The target is rubrerythrin from Clostridium.

Target sequence: MDFMFNPFYSFARNVPASKNYKSLEEILQQSSDIISSLKYSEILNQYLLTLASSIECKEMLLRISDDDRNHKKLVKEIFCFFTNSPLEEQEINFEIPKSYKEGIHTIKKIKLDTMIFYRDLINALNHQYYKGLVFELLIDIFIHNDFYNCILMSL

Starting minibinder sequence: MDDPPSDDDLFDAVLAFIRRLPEYGEDEEDREALAEFFRDNFGIDISPDAFEKLRDLGRRRLS

All structures and binding effects below are computed predictions that have not been tested at the bench.

## Round 1: R61L

Binder Arg61, in helix 3, only grazes target Asp146. Next to the baseline, which for now is the starting design, the R61L variant is predicted to bind far worse and is dropped. No reliable binding pose emerges. Even that marginal contact may matter if this acidic spot favors a nearby positive charge.

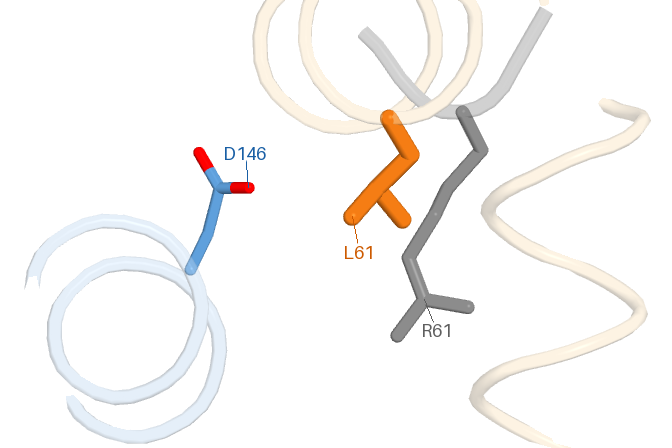
R61L beside target Asp146, with the old side chain gray, the new one orange and the target blue. The close-ups each come from a single predicted structure, whose polar contacts are dashed; only those that persist from model to model count as bonds in the text.

## Round 2: A13G

Binder Ala13, in helix 1, lightly brushes target Phe11. Under A13G, predicted affinity drops sharply, so alanine stays. The complex can no longer be modeled with confidence. So little contact is at stake that the likelier cause is glycine's flexibility destabilizing the helix.

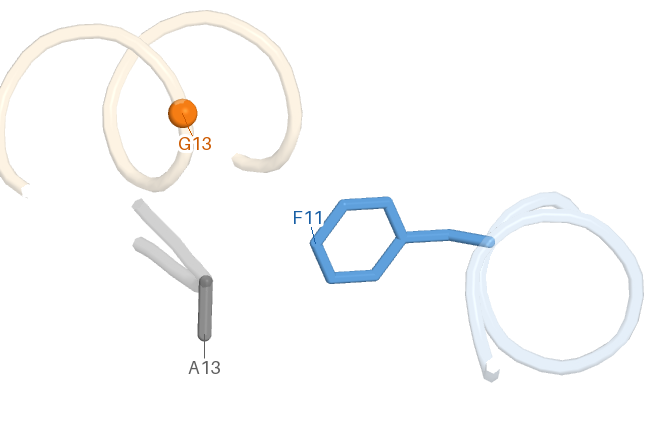
A13G overlaid on the baseline pose, near target Phe11.

## Round 3: R19Q

Binder Arg19, in helix 1, has no consistent partner on the target. R19Q is likely a wash and is not kept. Gln19 finds no partner either, and binder Asp9 loses its contact with target Val15 at no apparent cost.

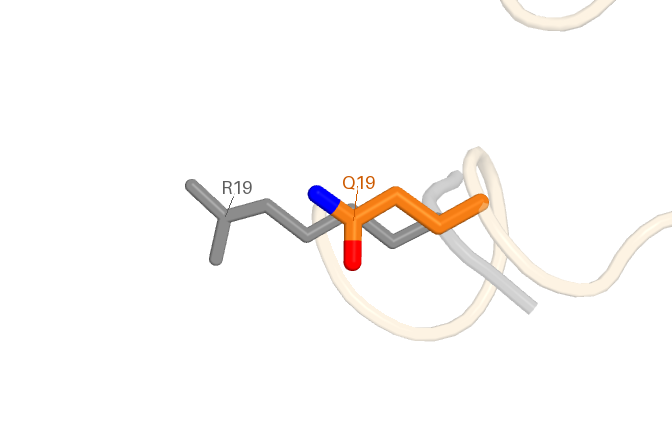
R19Q, with no target residue close enough to draw.

## Round 4: L15F

Binder Leu15, in helix 1, rests against target Phe142. When L15F is applied, binding is expected to weaken, so leucine stays. The new ring hardly reaches Phe142, and the pose shifts: binder Ile18 picks up Phe142, while helix 2 loses packing against target Tyr9 and Ala12. The ring probably fits poorly in leucine's space.

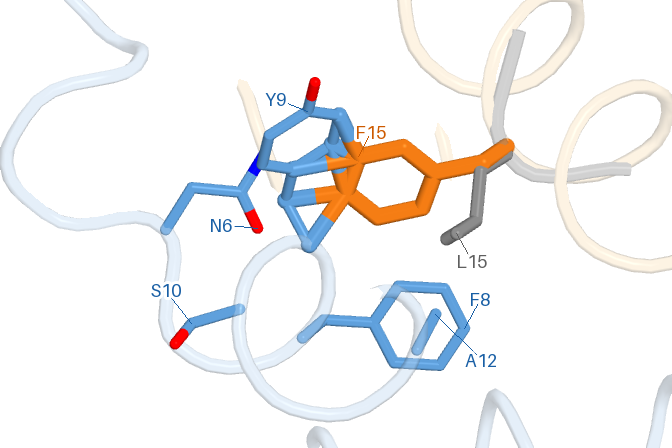
L15F, with the old binder overlaid on the new pose and target Asn6, Phe8, Tyr9, Ser10 and Ala12 drawn.

## Round 5: L34I

Binder Leu34, in helix 2, leans on target Phe8. The L34I variant is predicted to bind about as well as the baseline, which stands. The pose shifts, Ile34 makes no lasting contact, and binder Glu36 stops packing against target Tyr9, suggesting that these interactions are dispensable.

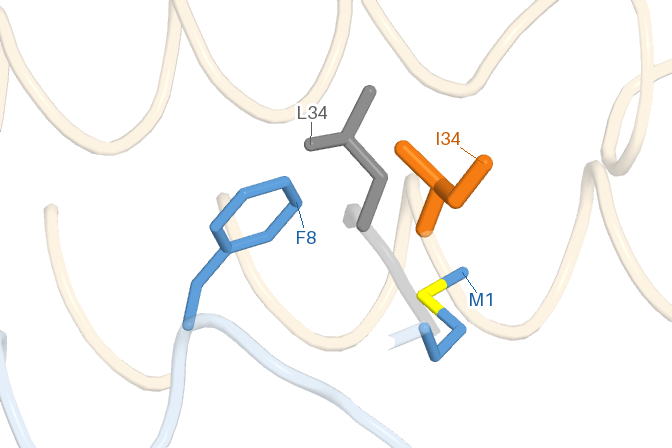
L34I with target Met1 and Phe8.

## Round 6: D9S

Binder Asp9, at the start of helix 1, touches target Val15. Under D9S, computed affinity falls steeply, and the mutation is discarded. The variant has no dependable pose. The Val15 contact hardly explains this, since round 3 loses it harmlessly.

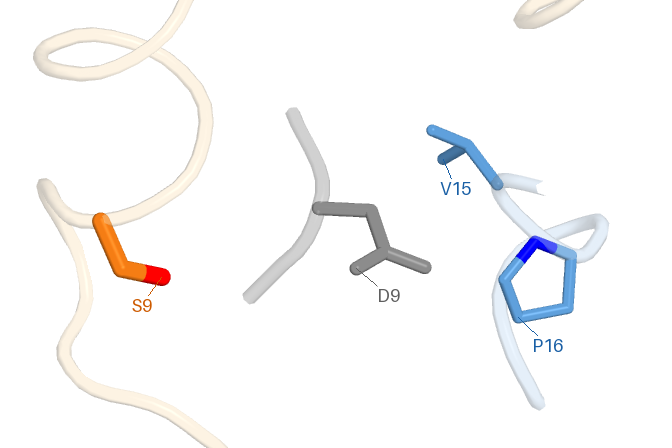
D9S overlaid on the baseline pose, near target Val15 and Pro16.

## Round 7: P4T/F37R/I44R

In the binder, loop residue Pro4 has no regular contact, Phe37 in helix 2 meets target Phe8 and Ala12, and loop residue Ile44 sits against target Ile122 and Phe135. P4T/F37R/I44R is likely a major setback and is rejected.

In a shifted pose, Thr4 and Arg37 have no stable partners. Arg44 lies against target Tyr129, Gly132 and Leu133 and forms a salt bridge with Glu136. These gains probably cannot repay the lost hydrophobic packing, though no single mutation can be blamed.

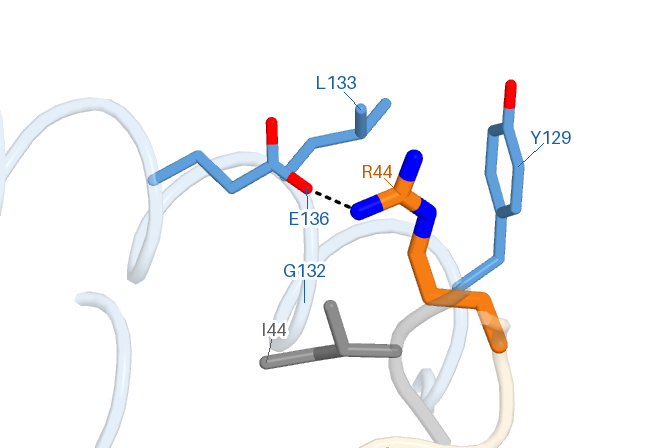
I44R, with the old binder overlaid on the new pose, beside target Tyr129, Gly132, Leu133 and Glu136.

## Round 8: D9E/A16D/K53M

In binder helix 1, Asp9 touches target Val15 and Ala16 touches target Phe11. In helix 3, Lys53 lies along target Ile139 and Ile143 and pairs with Asp140. With D9E/A16D/K53M applied, modeled binding weakens greatly, so the baseline stays. No trustworthy pose results. A charge placed against an aromatic ring and a lost salt bridge are both plausible causes.

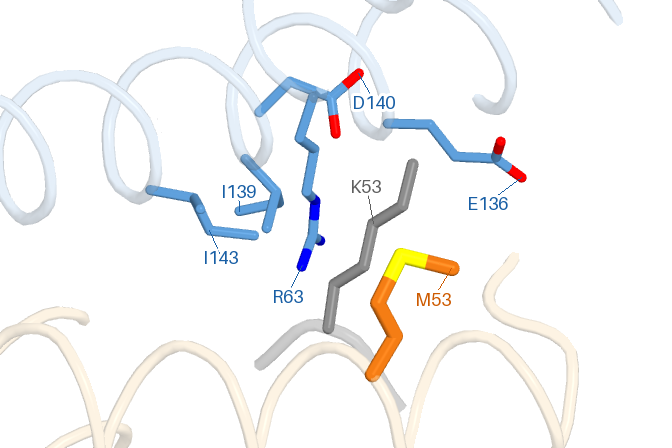
K53M overlaid on the baseline pose, near target Ile139, Asp140 and Ile143.

## Round 9: F11R/K53Y/L54F

Binder Phe11, in helix 1, nestles among target Met115, Ile116, Arg119 and Leu138. In helix 3, Lys53 bridges to target Asp140, and Leu54 contacts target Phe135 and Ile139. Next to the baseline, F11R/K53Y/L54F is predicted to bind far worse and is dropped. Its placement is uncertain. Charge in a largely nonpolar site, a missing salt bridge and crowding by two new rings could each contribute.

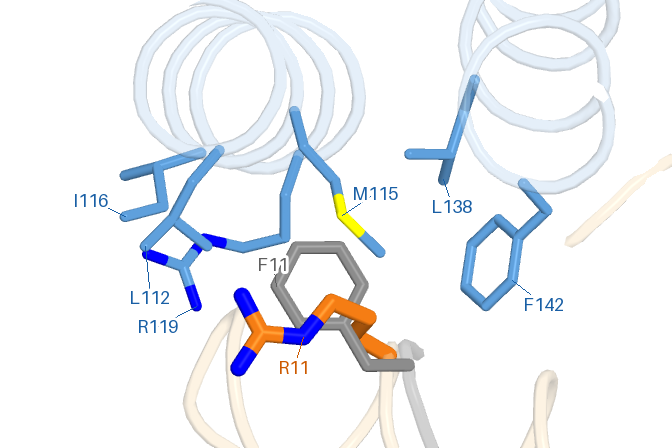
F11R overlaid on the baseline pose, among target Met115, Ile116, Arg119 and Leu138.

## Round 10: D8K/E36R/S63Q

Binder loop residue Asp8 forms a salt bridge with target Arg119, Glu36 in helix 2 hydrogen-bonds to target Tyr9, and the binder's terminal Ser63 has no fixed partner. Under D8K/E36R/S63Q, predicted affinity holds steady, and the baseline is unchanged. None of the new residues engages the target consistently. Binder Asp9 leaves target Val15 and takes over the Arg119 bridge, which may cushion the charge reversal.

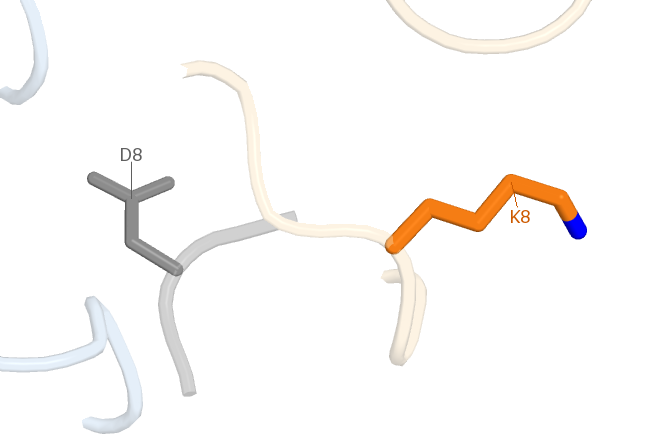
D8K, with the old binder overlaid on the new pose and no target residue in drawing range.

## Round 11: F17A

Binder Phe17, in helix 1, presses against target Phe8. F17A is likely a large improvement and becomes the baseline. Ala17 only skims Phe8, while binder Ile44 gains contact with target Lys131. Removing the bulky ring may let the surrounding surfaces settle together, although the contacts alone do not explain so large a gain.

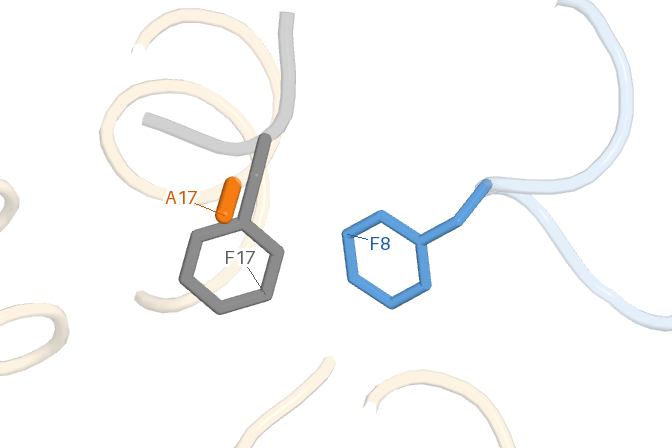
F17A beside target Phe8.

## Round 12: D8Y/Y24G/I44D

In the new baseline, binder Asp8 pairs with target Arg119, Tyr24 in helix 1 touches target Pro7, and binder Ile44 meets target Ile122, Lys131 and Phe135. When D8Y/Y24G/I44D is applied, binding is expected to weaken severely, and the set is rejected. No convincing pose is found. As in round 7, a charge replaces Ile44 at a hydrophobic patch, which makes it a suspect, but neither round isolates it.

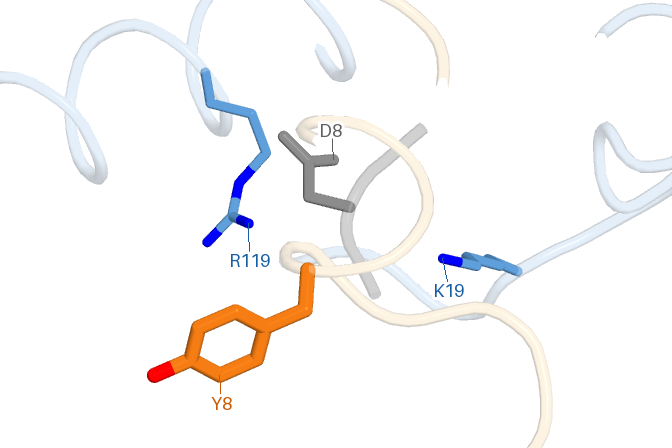
D8Y overlaid on the baseline pose, near target Lys19 and Arg119.

## Round 13: L57Y

Binder Leu57, in helix 3, contacts target Phe142, Ile143 and Asp146. The L57Y variant is predicted to bind worse than the baseline, so leucine stays. Tyrosine keeps the same neighbors, while binder Val14 loses target Ile139. The longer, more polar side chain may fit this site less well.

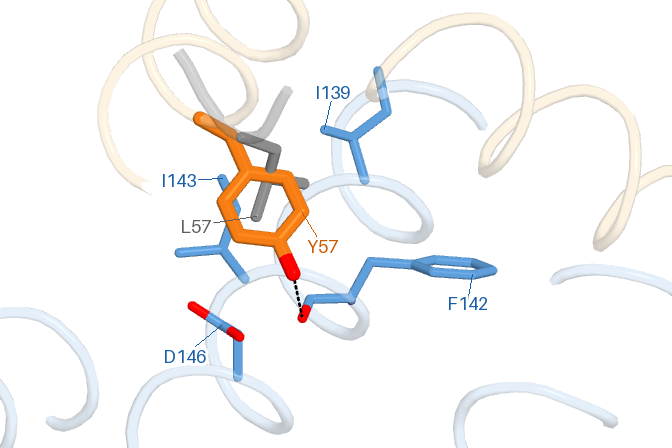
L57Y with target Ile139, Phe142, Ile143 and Asp146.

## Round 14: V14D

Binder Val14, in helix 1, tucks against target Phe135, Ile139 and Phe142. Under V14D, predicted affinity plunges, and valine is retained. The binder cannot be placed reliably. Burying a carboxylate here probably strips away its water without offering any polar partner in return.

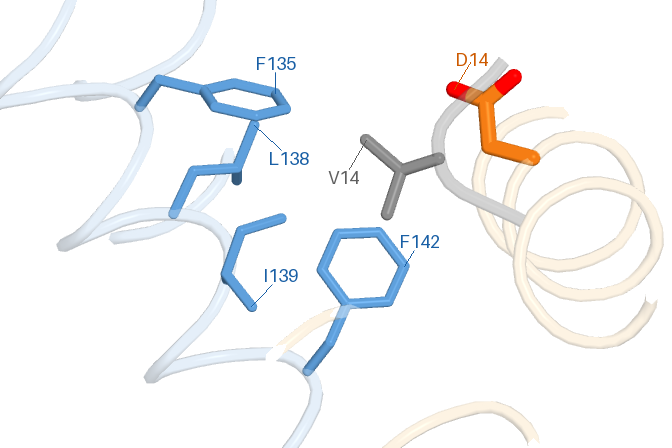
V14D overlaid on the baseline pose, among target Phe135, Leu138, Ile139 and Phe142.

## Round 15: D9E/L10F/L57A

Binder Asp9 grazes target Asn14 and Val15, its helix 1 neighbor Leu10 fits against target Arg119, Ile122 and Leu138, and binder Leu57 covers target Phe142, Ile143 and Asp146. D9E/L10F/L57A is likely a serious setback and is discarded. The pose is unresolved. Overfilling one leucine site while emptying another could be responsible, as could replacing Asp9.

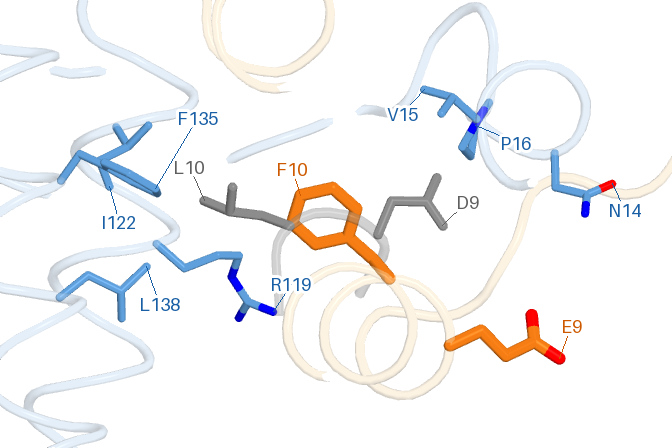
L10F and D9E overlaid on the baseline pose, near target Val15, Arg119, Ile122 and Leu138.

## Round 16: R20Q/L34V/E36I

Binder Arg20, in helix 1, hydrogen-bonds to the backbone of target Pro7 and lies against target Phe8 and Phe11. In helix 2, Leu34 also meets Phe8, and Glu36 brushes target Phe3, Asn6 and Tyr9. With R20Q/L34V/E36I applied, modeled binding weakens drastically, so the baseline stands. No credible pose appears. Two β-branched residues close together may destabilize helix 2, though one alone is tolerated in round 5.

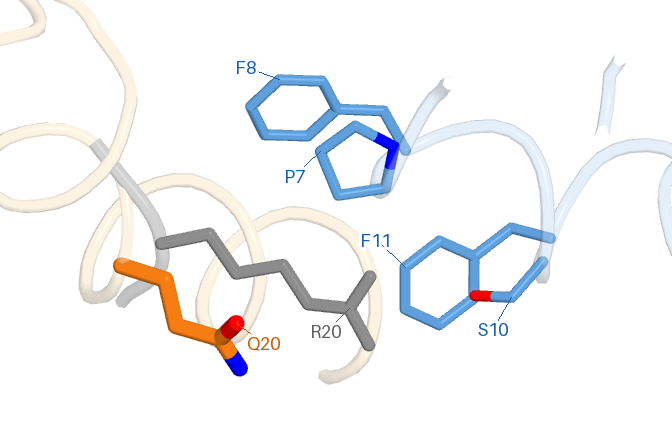
R20Q overlaid on the baseline pose, near target Pro7, Phe8, Ser10 and Phe11.

## Round 17: D7I/R20L/E36R

Binder loop residue Asp7 just reaches target Lys19, while binder Arg20 and Glu36 start with the same contacts as in round 16. D7I/R20L/E36R is predicted to bind about as well as the baseline and is not adopted. Ile7 now meets target Phe11, Leu20 rests on target Pro7 and Phe8, and Arg36 grazes target Tyr9. The added nonpolar contact may offset the lost hydrogen bond.

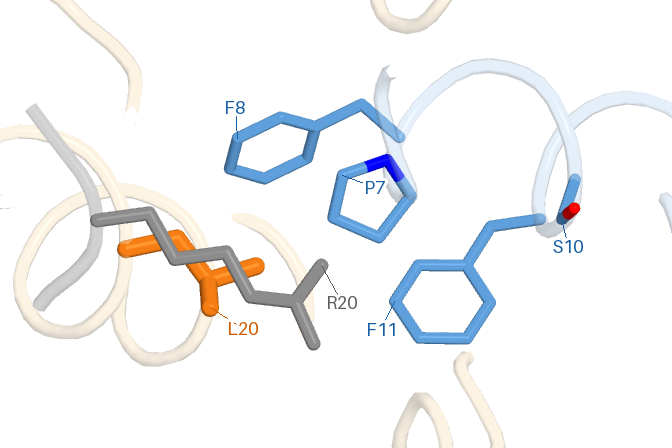
R20L with target Pro7, Phe8, Ser10 and Phe11.

## Round 18: D45N/D49R/L62F

Binder loop residue Asp45 hydrogen-bonds to target Gln128, while Asp49 and Leu62 in helix 3 lack persistent contacts. Under D45N/D49R/L62F, predicted affinity goes up, and all three are carried forward.

Asn45 keeps the hydrogen bond, Arg49 lies against target Glu136, and Phe62 remains unengaged. The salt bridge to target Asp146 passes from binder Arg60 to Arg61. Removing two negative charges and adding a positive one plausibly suits this acidic stretch of the target, but the individual effects cannot be separated.

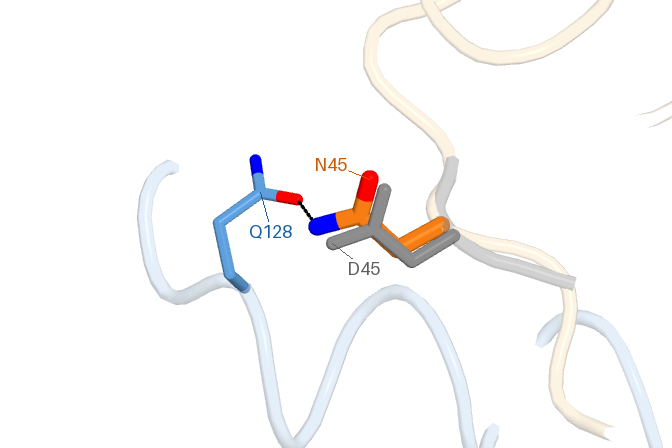
D45N beside target Gln128.

## What this target wants

The best design overall is F17A/D45N/D49R/L62F, predicted to bind far better than the start.

Final sequence: MDDPPSDDDLFDAVLAAIRRLPEYGEDEEDREALAEFFRDNFGINISPRAFEKLRDLGRRRFS

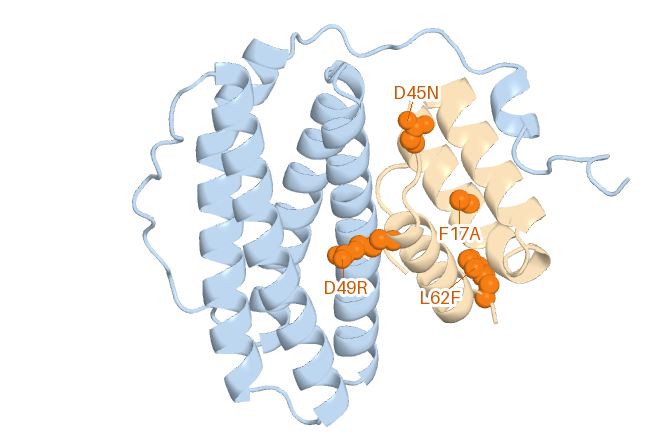
The final complex, with the target pale blue, the binder pale orange and the side chains that differ from the start as orange spheres.

The predictions favor a close-fitting hydrophobic face against target Ile122, Phe135, Leu138, Ile139, Phe142 and Ile143, supplied by binder Leu10, Phe11, Val14, Leu15, Phe38, Ile44, Leu54 and Leu57. Single mutations argue for keeping position 14 nonpolar and for leucine over the aromatics tried at 15 and 57. Near target Phe8, they favor a small side chain at binder position 17, with binder Phe37 still providing aromatic packing.

Along target Glu136, Asp140 and Asp146, the models lean toward positive partners, here binder Arg49, Lys53 and Arg61, although only Arg61 is tested alone. Binder positions 19 and 36 appear more forgiving.

The changes to avoid are charge in the hydrophobic face, glycine at binder position 13, and casual replacement of binder Asp9 or Arg61, whose modest starting contacts understate their predicted importance.